User: How does an antibody grip a mostly helical surface where acidic side chains crowd around hydrophobic patches? The target is a DUF38 domain-containing protein from Caenorhabditis bovis.

Target sequence: MCFRVIHIFECSTVFNQVNDHLDTVLGFTDILREVYSYEELRIPIEMLETAEEFLDSCLDETNRYIFFMKLLNAERLVYGVEKIYHDTYEIEEPVFI

Starting Fv: VH: EVQLVESGGGLVQPGGSLRLSCAASGFIFSNYDMSWVRQAPGKGLEWVSVIDPDDSTYYADSVKGRFTISRHNSKNTLYLQMNSLRAEDTAVYYCARYYPKGLVWGQGTTVTVSS VL: DIVMTQSPSFLSASVGDRVTITCRASQGSLRSHAWYQQKPGKAPKLLIYAGGKLQSGVPSRFSGSGSGTEFTLTISSLQPEDFATYYCQQDKKSSRVTFGQGTKLEIK

Co-folded model of the target and the binder:
Amino acid sequence: MCFRVIHIFECSTVFNQVNDHLDTVLGFTDILREVYSYEELRIPIEMLETAEEFLDSCLDETNRYIFFMKLLNAERLVYGVEKIYHDTYEIEEPVFI
Amino acid sequence: EVQLVESGGGLVQPGGSLRLSCAASGFIFSNYDMSWVRQAPGKGLEWVSVIDPDDSTYYADSVKGRFTISRHNSKNTLYLQMNSLRAEDTAVYYCARYYPKGLVWGQGTTVTVSS
Amino acid sequence: DIVMTQSPSFLSASVGDRVTITCRASQGSLRSHAWYQQKPGKAPKLLIYAGGKLQSGVPSRFSGSGSGTEFTLTISSLQPEDFATYYCQQDKKSSRVTFGQGTKLEIK
């Protein structure tokens, strides 16, 4: 992850990977929203909204430590949702980056 | 197929009231944020109000205190109660499903506030 | 209070031209941008959502791109049916309520 990388290009690559992971899990949510109620999906939906806020806040973050912590927090949320979807709704096994 | 059909527009005098309705079909209505967006003649798009699945409501400053958004999930119907209407409220009012990123629109209903 | 500034307000172009419309937001977003096309007397139509995804049924000559606070709509080869007014929107949950002022695209 970015904590073990000091080159700016490599941090940008991990950022893009987390962003792509969020996009994938948002796609699963869109499928589930046509089958399950909002009450069943509320917690996962709120977790993904929080992850998106972390990623958006990275866009103008200049402190590398804070940037990495925001990125890590976003990935933990996305992975948590993907695992909920796998365990509860039979969506594919979570992929942790 | 997602369908949104607005109704309830018409001519009303300043200070009057109207209630707009939007009949929705083709999706699980209760799972989505729903919105009203208006467009005055010859003008751009202006957001009016949003209601989310937990019935929290949000309003543009220009309508706050005068308009009330509501929904009836078992009837798949969105409402906009418009009170204390003013000439500047004259517009086409669109019902829109707030797709998580982007809006899917109805065809609109016209409200004219004139003496 | 998100402010969306769209430019240009008017664009005159010929069939076959590549055109670009720019929208700037006061707050950045990766995927909370949308573009709409509106023809006279019709409801707006979603073209681009989620920071660049093409809505079903929209021709591939339309594309959206951008990062942070600046987003663009590009039409790679303008067709006669593309003359319309275009609106951008940021639909981020915390600021979901802002449209650009519009760009009227006319035939030269």

Expert: It has to reconcile charge with shape. All structures and binding changes here are predictions, not measurements. Numbering runs sequentially along each chain; antibody residues are marked heavy or light, and the rest are the target's.

User: Heavy Asp54 grazes Tyr38, heavy Lys101 pairs with Glu52, and light Ser32 hydrogen-bonds to Glu52. Does affinity rise or fall with heavy p.Asp54Glu, heavy p.Lys101His and light p.Ser32Gly?

Expert: Predicted affinity rises, making this the running best. Heavy Glu54 rests against Tyr38, despite nearby Glu46, and heavy His101 hydrogen-bonds to Glu52. Light Gly32 loses contact, while light Ser29 reaches Asp56. The added packing may help, but no mutation is isolated.

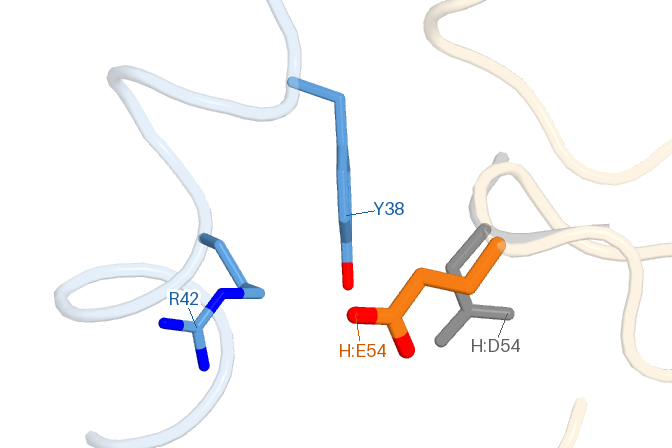
Heavy p.Asp54Glu beside Tyr38 and Arg42, with the old side chain gray, the new orange and target residues blue. Throughout, dashed lines are the polar contacts of just the one model drawn; a bond that most other predictions lack is treated as absent in the text.

User: Heavy Asn31 hydrogen-bonds to the backbone of Arg33, Tyr36 and Tyr38. Is heavy p.Asn31Lys worth it?

Expert: Probably not; predicted binding falls sharply, with no reliable pose. Lysine likely cannot reproduce the short amide's bonding pattern.

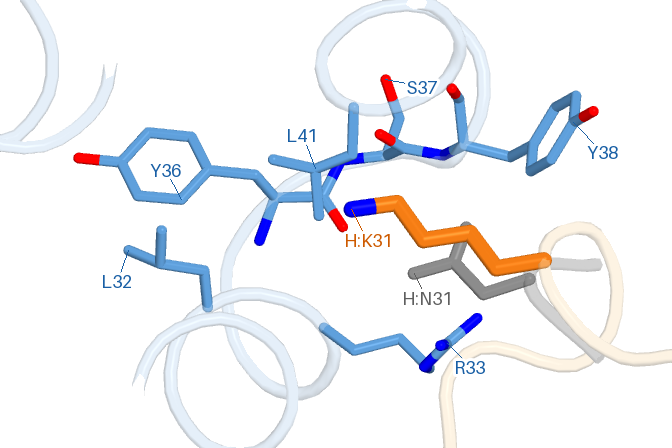
Heavy p.Asn31Lys, overlaid on the earlier pose, near Arg33, Tyr36 and Tyr38.

User: Heavy His101 bonds to Glu52; heavy Gly102 and light Gln55 make no lasting contact. Do heavy p.His101Gly, heavy p.Gly102Ala and light p.Gln55Glu tighten the hold?

Expert: Seemingly not; the modelled grip loosens. None of the new residues engages the target, and light Ser29 releases Asp56. Losing the Glu52 bond is a plausible cause.

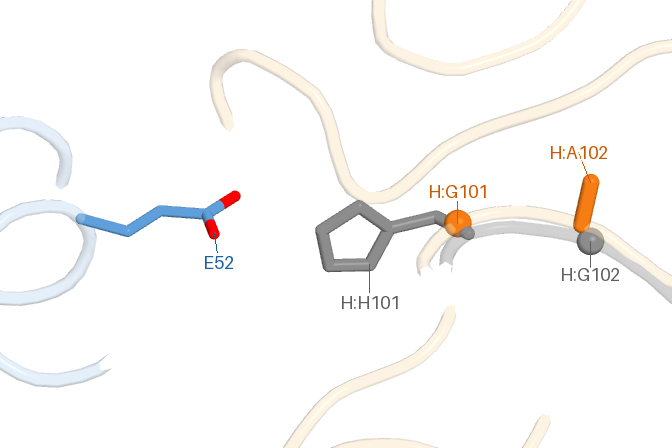
Heavy p.His101Gly and p.Gly102Ala near Glu52.

User: Heavy Asn31 bonds to the target backbone, heavy Pro100 brushes Arg33, and light Gly28 brushes Leu59. Where does a variant with heavy p.Asn31Gln, heavy p.Pro100Tyr and light p.Gly28Met stand?

Expert: Behind the running best, as predicted. Heavy Tyr100 meets Leu26, and light Met28 meets Leu59 and Asp60. However, heavy Gln31 misses the Tyr38 backbone and light Ser29 releases Asp56, losses that may outweigh the extra packing.

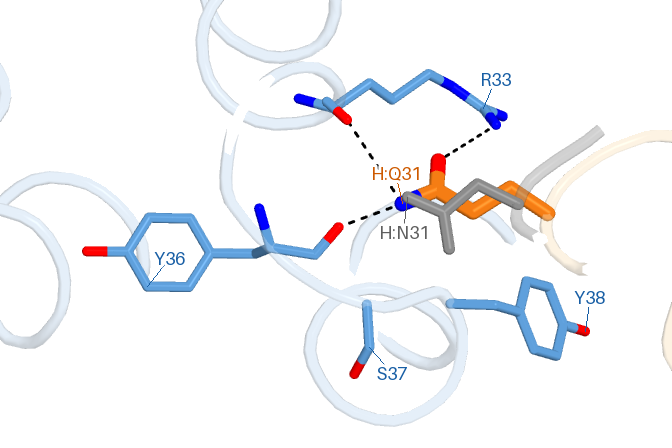
Heavy p.Asn31Gln with Arg33, Tyr36, Ser37 and Tyr38.

User: Heavy Ser30 skims Tyr38, heavy Glu54 leans on it, and heavy Tyr99 hydrogen-bonds to Asp30. Weaker or stronger with heavy p.Ser30Val, p.Glu54His and p.Tyr99Phe?

Expert: Much weaker, by prediction. Heavy Val30 still skims Tyr38 and heavy His54 contacts Tyr38 and Arg42. Heavy Phe99 lacks the hydroxyl that bonded to Asp30, making it a suspect.

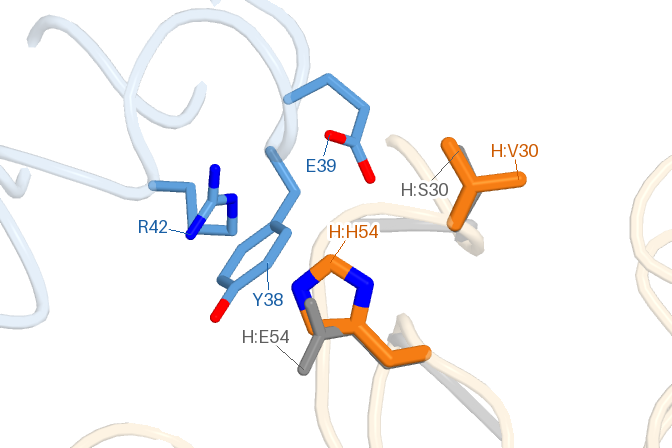
Heavy p.Glu54His and p.Ser30Val near Tyr38 and Arg42.

User: Heavy Tyr99 holds Asp30, light Gly28 brushes Leu59, and light Ser29 bonds to Asp56. Do heavy p.Tyr99Gly, light p.Gly28Asp and light p.Ser29Pro gain or lose affinity?

Expert: They lose heavily in the prediction, and the pose is uncertain. Removing two hydrogen-bonding side chains while adding acid near an acidic surface could all contribute.

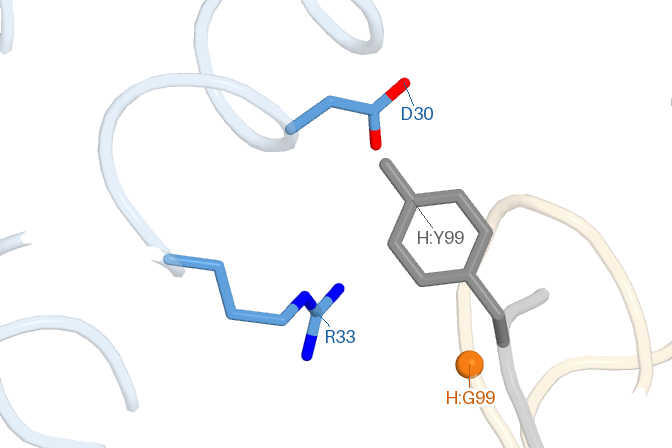
Heavy p.Tyr99Gly, overlaid on the earlier pose, near Asp30 and Arg33.

User: Light Arg31 bonds to Asn19, pairs with Asp23, and lies against Leu22, Leu26 and Glu52. Is light p.Arg31Tyr worthwhile?

Expert: Probably not; a steep drop is expected, with no dependable pose. A rigid, neutral ring presumably cannot replace a flexible chain that passes the leucines and delivers positive charge to Asp23.

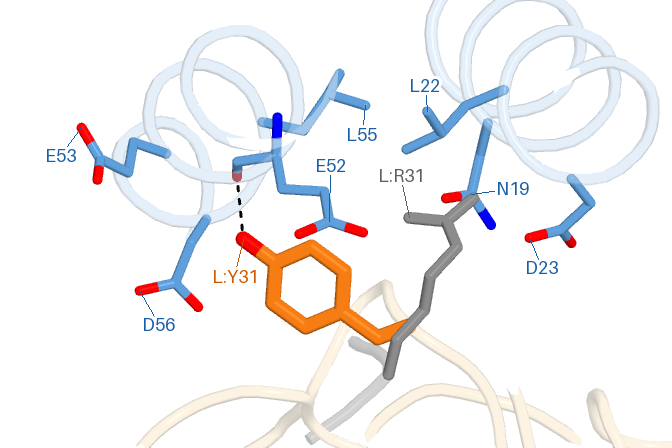
Light p.Arg31Tyr among Asn19, Leu22, Asp23 and Glu52.

User: Heavy Tyr32 lies on Arg33 and bonds to Glu34; light Gly28 and light Lys92 just reach Leu59 and Asp56, respectively. Is the grip tighter with heavy p.Tyr32Glu, light p.Gly28Asp and light p.Lys92Tyr?

Expert: Seemingly not; it is predicted to be far looser, with no trustworthy placement. Adding two acids and removing a base probably suits this negative surface poorly.

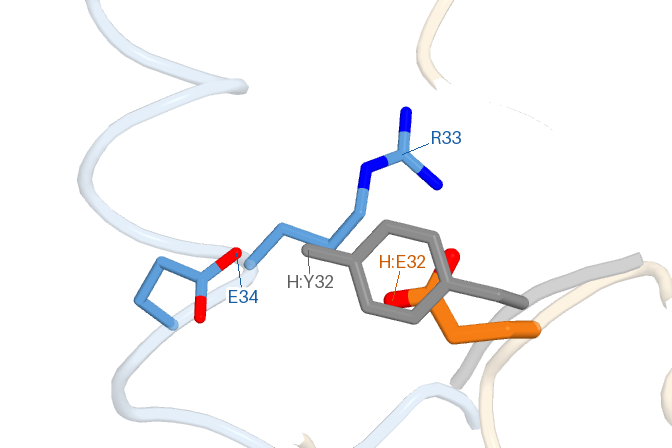
Heavy p.Tyr32Glu, overlaid on the earlier pose, near Arg33 and Glu34.

User: Heavy Pro100 and light Gly28 make glancing contacts, while light Leu30 nestles against Phe15, Leu55 and Leu59. Where do heavy p.Pro100Asp, light p.Gly28Leu and light p.Leu30Phe leave predicted binding?

Expert: Level with the running best, which stays. Light Phe30 adds Phe3 and Asn19 but leaves Leu55, and light Leu28 meets Leu59 and Asp60. Heavy Asp100 sits near like-charged Glu52, so gains and penalties may cancel.

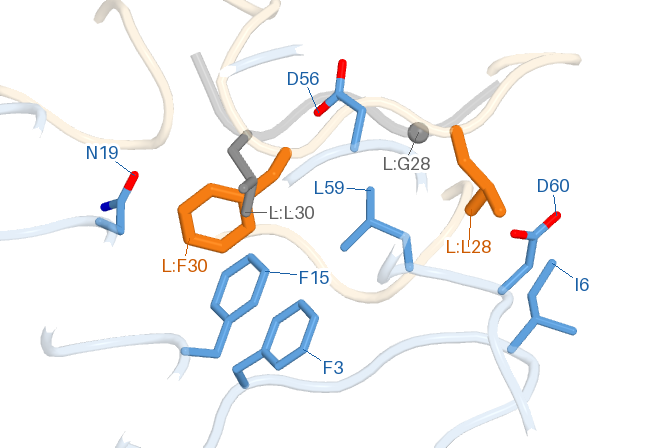
Light p.Leu30Phe and p.Gly28Leu near Phe3, Phe15 and Leu59.

User: Heavy Phe27 grazes Glu34, light Arg31 holds Asn19 and Asp23, and light Lys93 pairs with Glu53. Weaker or stronger with heavy p.Phe27Lys, light p.Arg31Gln and light p.Lys93Asn?

Expert: Far weaker in the model, with no convincing pose. Both light-chain mutations remove a salt-bridging charge, a likely cost.

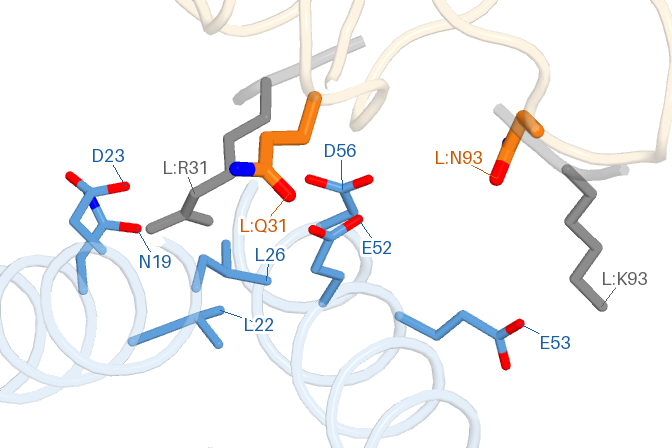
Light p.Arg31Gln and p.Lys93Asn, overlaid on the earlier pose, near Asn19, Asp23 and Glu53.

User: Heavy His101 bonds to Glu52, light Ser29 bonds to Asp56, and light Ser94 has no steady partner. Is affinity gained or lost with heavy p.His101Arg, light p.Ser29Lys and light p.Ser94Arg?

Expert: Neither is predicted, so the running best stays. Heavy Arg101 pairs with Glu52; light Arg94 pairs with Glu49 and bonds to Tyr38. But light Arg94 also approaches Arg33, and light Lys29 loses the Asp56 bond, perhaps offsetting those gains.

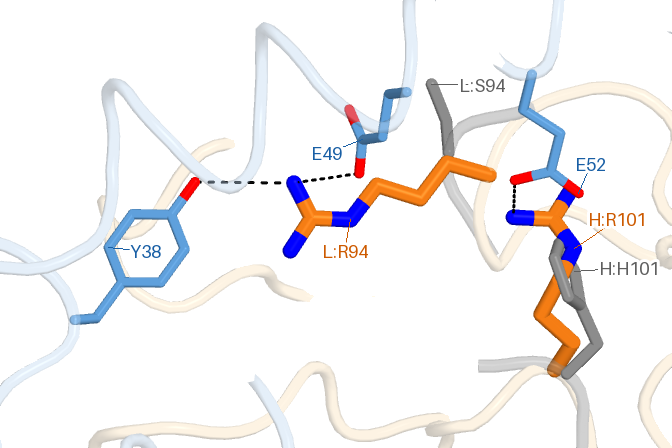
Light p.Ser94Arg and heavy p.His101Arg with Tyr38, Glu49 and Glu52.

User: Heavy Pro100 only brushes Arg33. Is heavy p.Pro100Arg worth making?

Expert: Probably, yes. A gain is predicted, and this becomes the running best. Heavy Arg100 lies along Leu26 and forms a salt bridge with Asp30. Its hydrocarbon stem and charged tip seem to suit a leucine beside an acid.

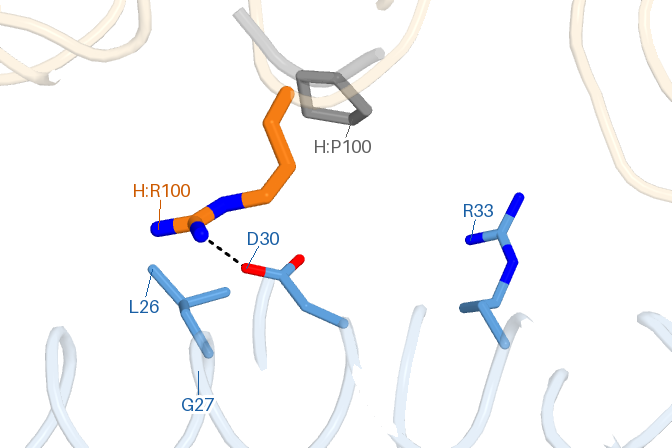
Heavy p.Pro100Arg beside Leu26, Asp30 and Arg33.

User: Heavy Ile28 now skims Arg33, Glu34 and Val35; heavy Tyr98 and heavy Gly102 have no steady partners. Do heavy p.Ile28Lys, p.Tyr98His and p.Gly102Ala hold the target more tightly?

Expert: Seemingly yes, in the prediction, and all three are carried forward. Heavy Lys28 lies across Glu34, Val35 and Tyr36, its backbone bonding to Glu34, and heavy Tyr32 bonds to Glu34 too. The other two new residues stay out of contact, though they could help indirectly.

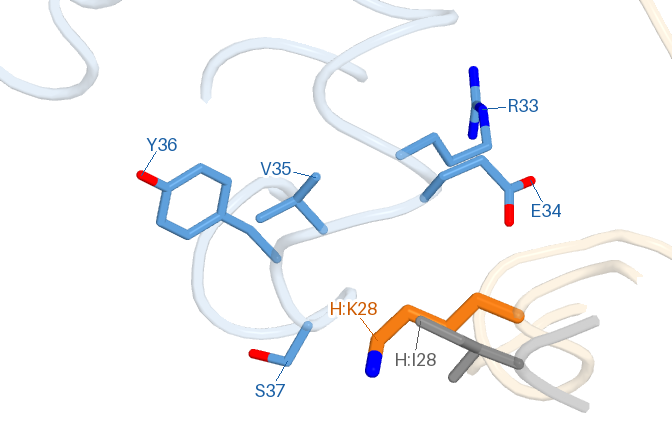
Heavy p.Ile28Lys along Glu34, Val35 and Tyr36.

User: Heavy Lys28 covers that stretch, light Gly28 brushes Leu59, and light Arg31 holds Asn19 and Asp23. Where does a variant with heavy p.Lys28Asn, light p.Gly28Ala and light p.Arg31Lys stand?

Expert: About level in predicted binding, so it is not kept. Heavy Asn28 bonds to the Arg33 and Tyr36 backbone, and light Ala28 still brushes Leu59. Light Lys31 retains the Asp23 salt bridge and an Asn19 bond, suggesting that another long cation can serve.

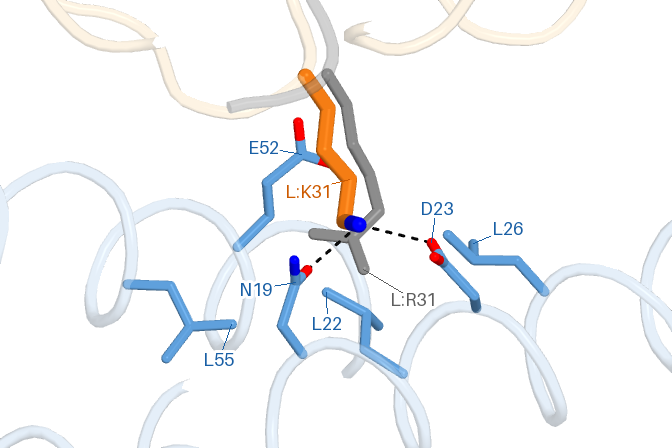
Light p.Arg31Lys with Asn19, Leu22, Asp23 and Glu52.

User: Heavy Arg100 now pairs with Asp23 and Asp30, while light Arg31 and light Lys53 also pair with Asp23. Weaker or stronger with heavy p.Arg100His, light p.Arg31Ser and light p.Lys53His?

Expert: Much weaker, the model suggests. Heavy His100 hydrogen-bonds to Asp30, light His53 to Asp23, and light Ser31's backbone to Asp56. These seem poor substitutes for the salt bridges, and heavy Tyr99 also releases Asp30.

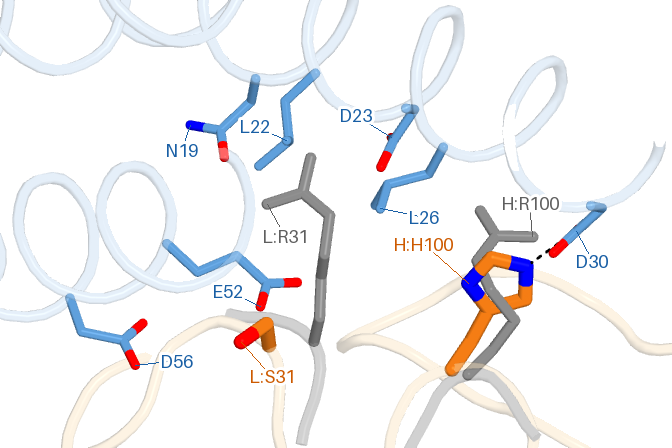
Light p.Arg31Ser and heavy p.Arg100His near Asp23, Asp30 and Asp56.

User: Heavy Ser30 skims Tyr38, heavy Asn31 bonds to the target backbone, and heavy Tyr32 bonds to Glu34. Do heavy p.Ser30Thr, p.Asn31His and p.Tyr32Trp raise or lower affinity?

Expert: They lower predicted affinity greatly. Heavy Thr30 and heavy His31 lose Tyr38; heavy Trp32 keeps Arg33 but loses Glu34. The larger rings may disrupt a close hydrogen-bonding fit.

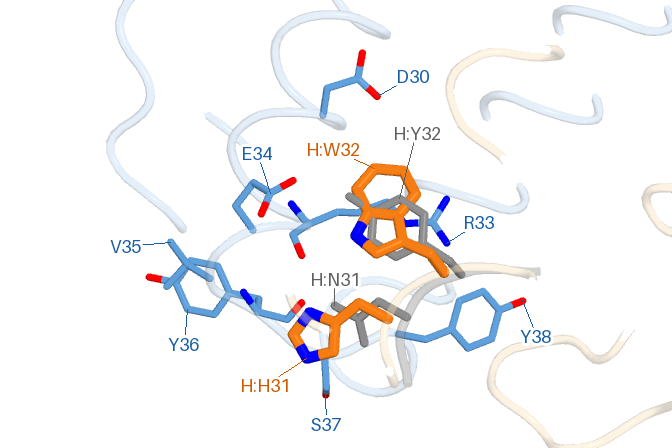
Heavy p.Asn31His and p.Tyr32Trp near Arg33, Glu34 and Tyr38.

User: Heavy Phe27 grazes Glu34, light Arg31 pairs with Asp23, and light Lys93 now just reaches Glu53. Are heavy p.Phe27Met, light p.Arg31Asp and light p.Lys93Asp worth it?

Expert: Probably not; binding is expected to plunge. Heavy Met27 still grazes Glu34 and light Asp93 has no steady contact. Light Asp31 faces Glu52 and Asp56, likely replacing attraction with repulsion.

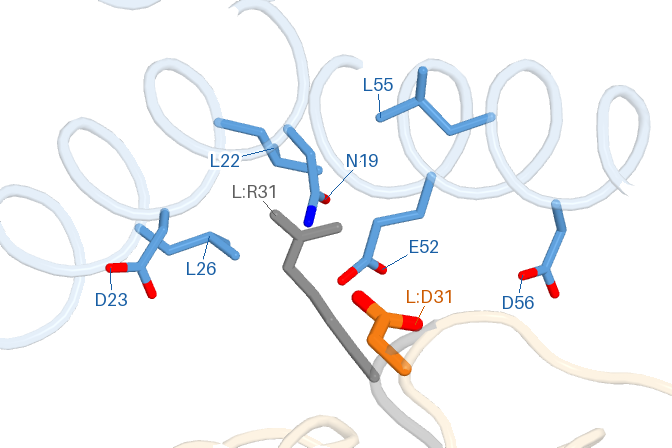
Light p.Arg31Asp near Asp23, Glu52 and Asp56.

User: Light Ser29 now only brushes Asp56 and Leu59. Does light p.Ser29Asn tighten the grip?

Expert: Seemingly not; the computed grip stays similar, and the running best stands. Light Asn29 rests against Asp56 without a hydrogen bond, apparently adding little.

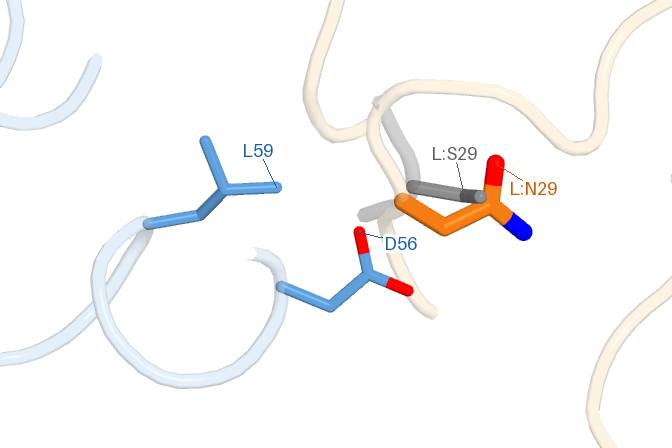
Light p.Ser29Asn beside Asp56 and Leu59.

User: Which design comes out best, and what does this target want?

Expert: The best carries heavy p.Ile28Lys, p.Asp54Glu, p.Tyr98His, p.Pro100Arg, p.Lys101His and p.Gly102Ala, plus light p.Ser32Gly. It is predicted to bind far better than the start, with a confidently modelled interface.

Final sequence: VH: EVQLVESGGGLVQPGGSLRLSCAASGFKFSNYDMSWVRQAPGKGLEWVSVIDPEDSTYYADSVKGRFTISRHNSKNTLYLQMNSLRAEDTAVYYCARHYRHALVWGQGTTVTVSS VL: DIVMTQSPSFLSASVGDRVTITCRASQGSLRGHAWYQQKPGKAPKLLIYAGGKLQSGVPSRFSGSGSGTEFTLTISSLQPEDFATYYCQQDKKSSRVTFGQGTKLEIK

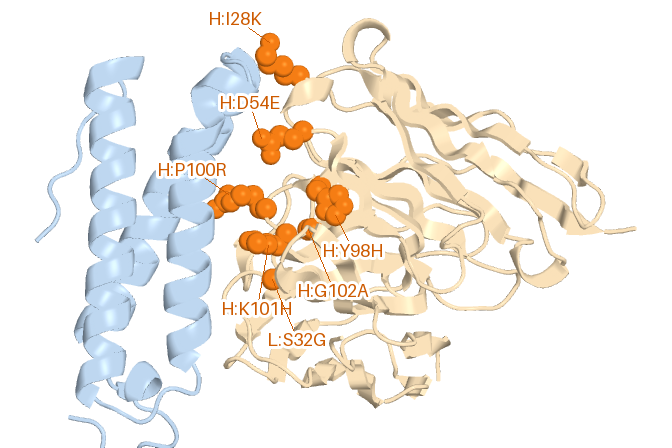
The final complex, target pale blue and binder pale orange, with side chains changed from the start as orange spheres.

The predictions favor long cations facing Asp23 and Asp30: arginine at heavy 100, and arginine or possibly lysine at light 31, with light Lys53 alongside. They favor asparagine at heavy 31 for the backbone of Arg33, Tyr36 and Tyr38. With less certainty, since these changed in groups, they favor tyrosines at heavy 32 and 99 for Glu34 and Asp30, a hydrogen-bond donor at heavy 101 for Glu52, and a hydrophobic side chain at light 30 for Phe15 and Leu59. Heavy Lys28 and heavy Glu54 add packing around Tyr36 and Tyr38.

They argue against removing the positive charge at light 31, enlarging heavy 31, and assuming that extra bulk or positive charge helps wherever it is placed.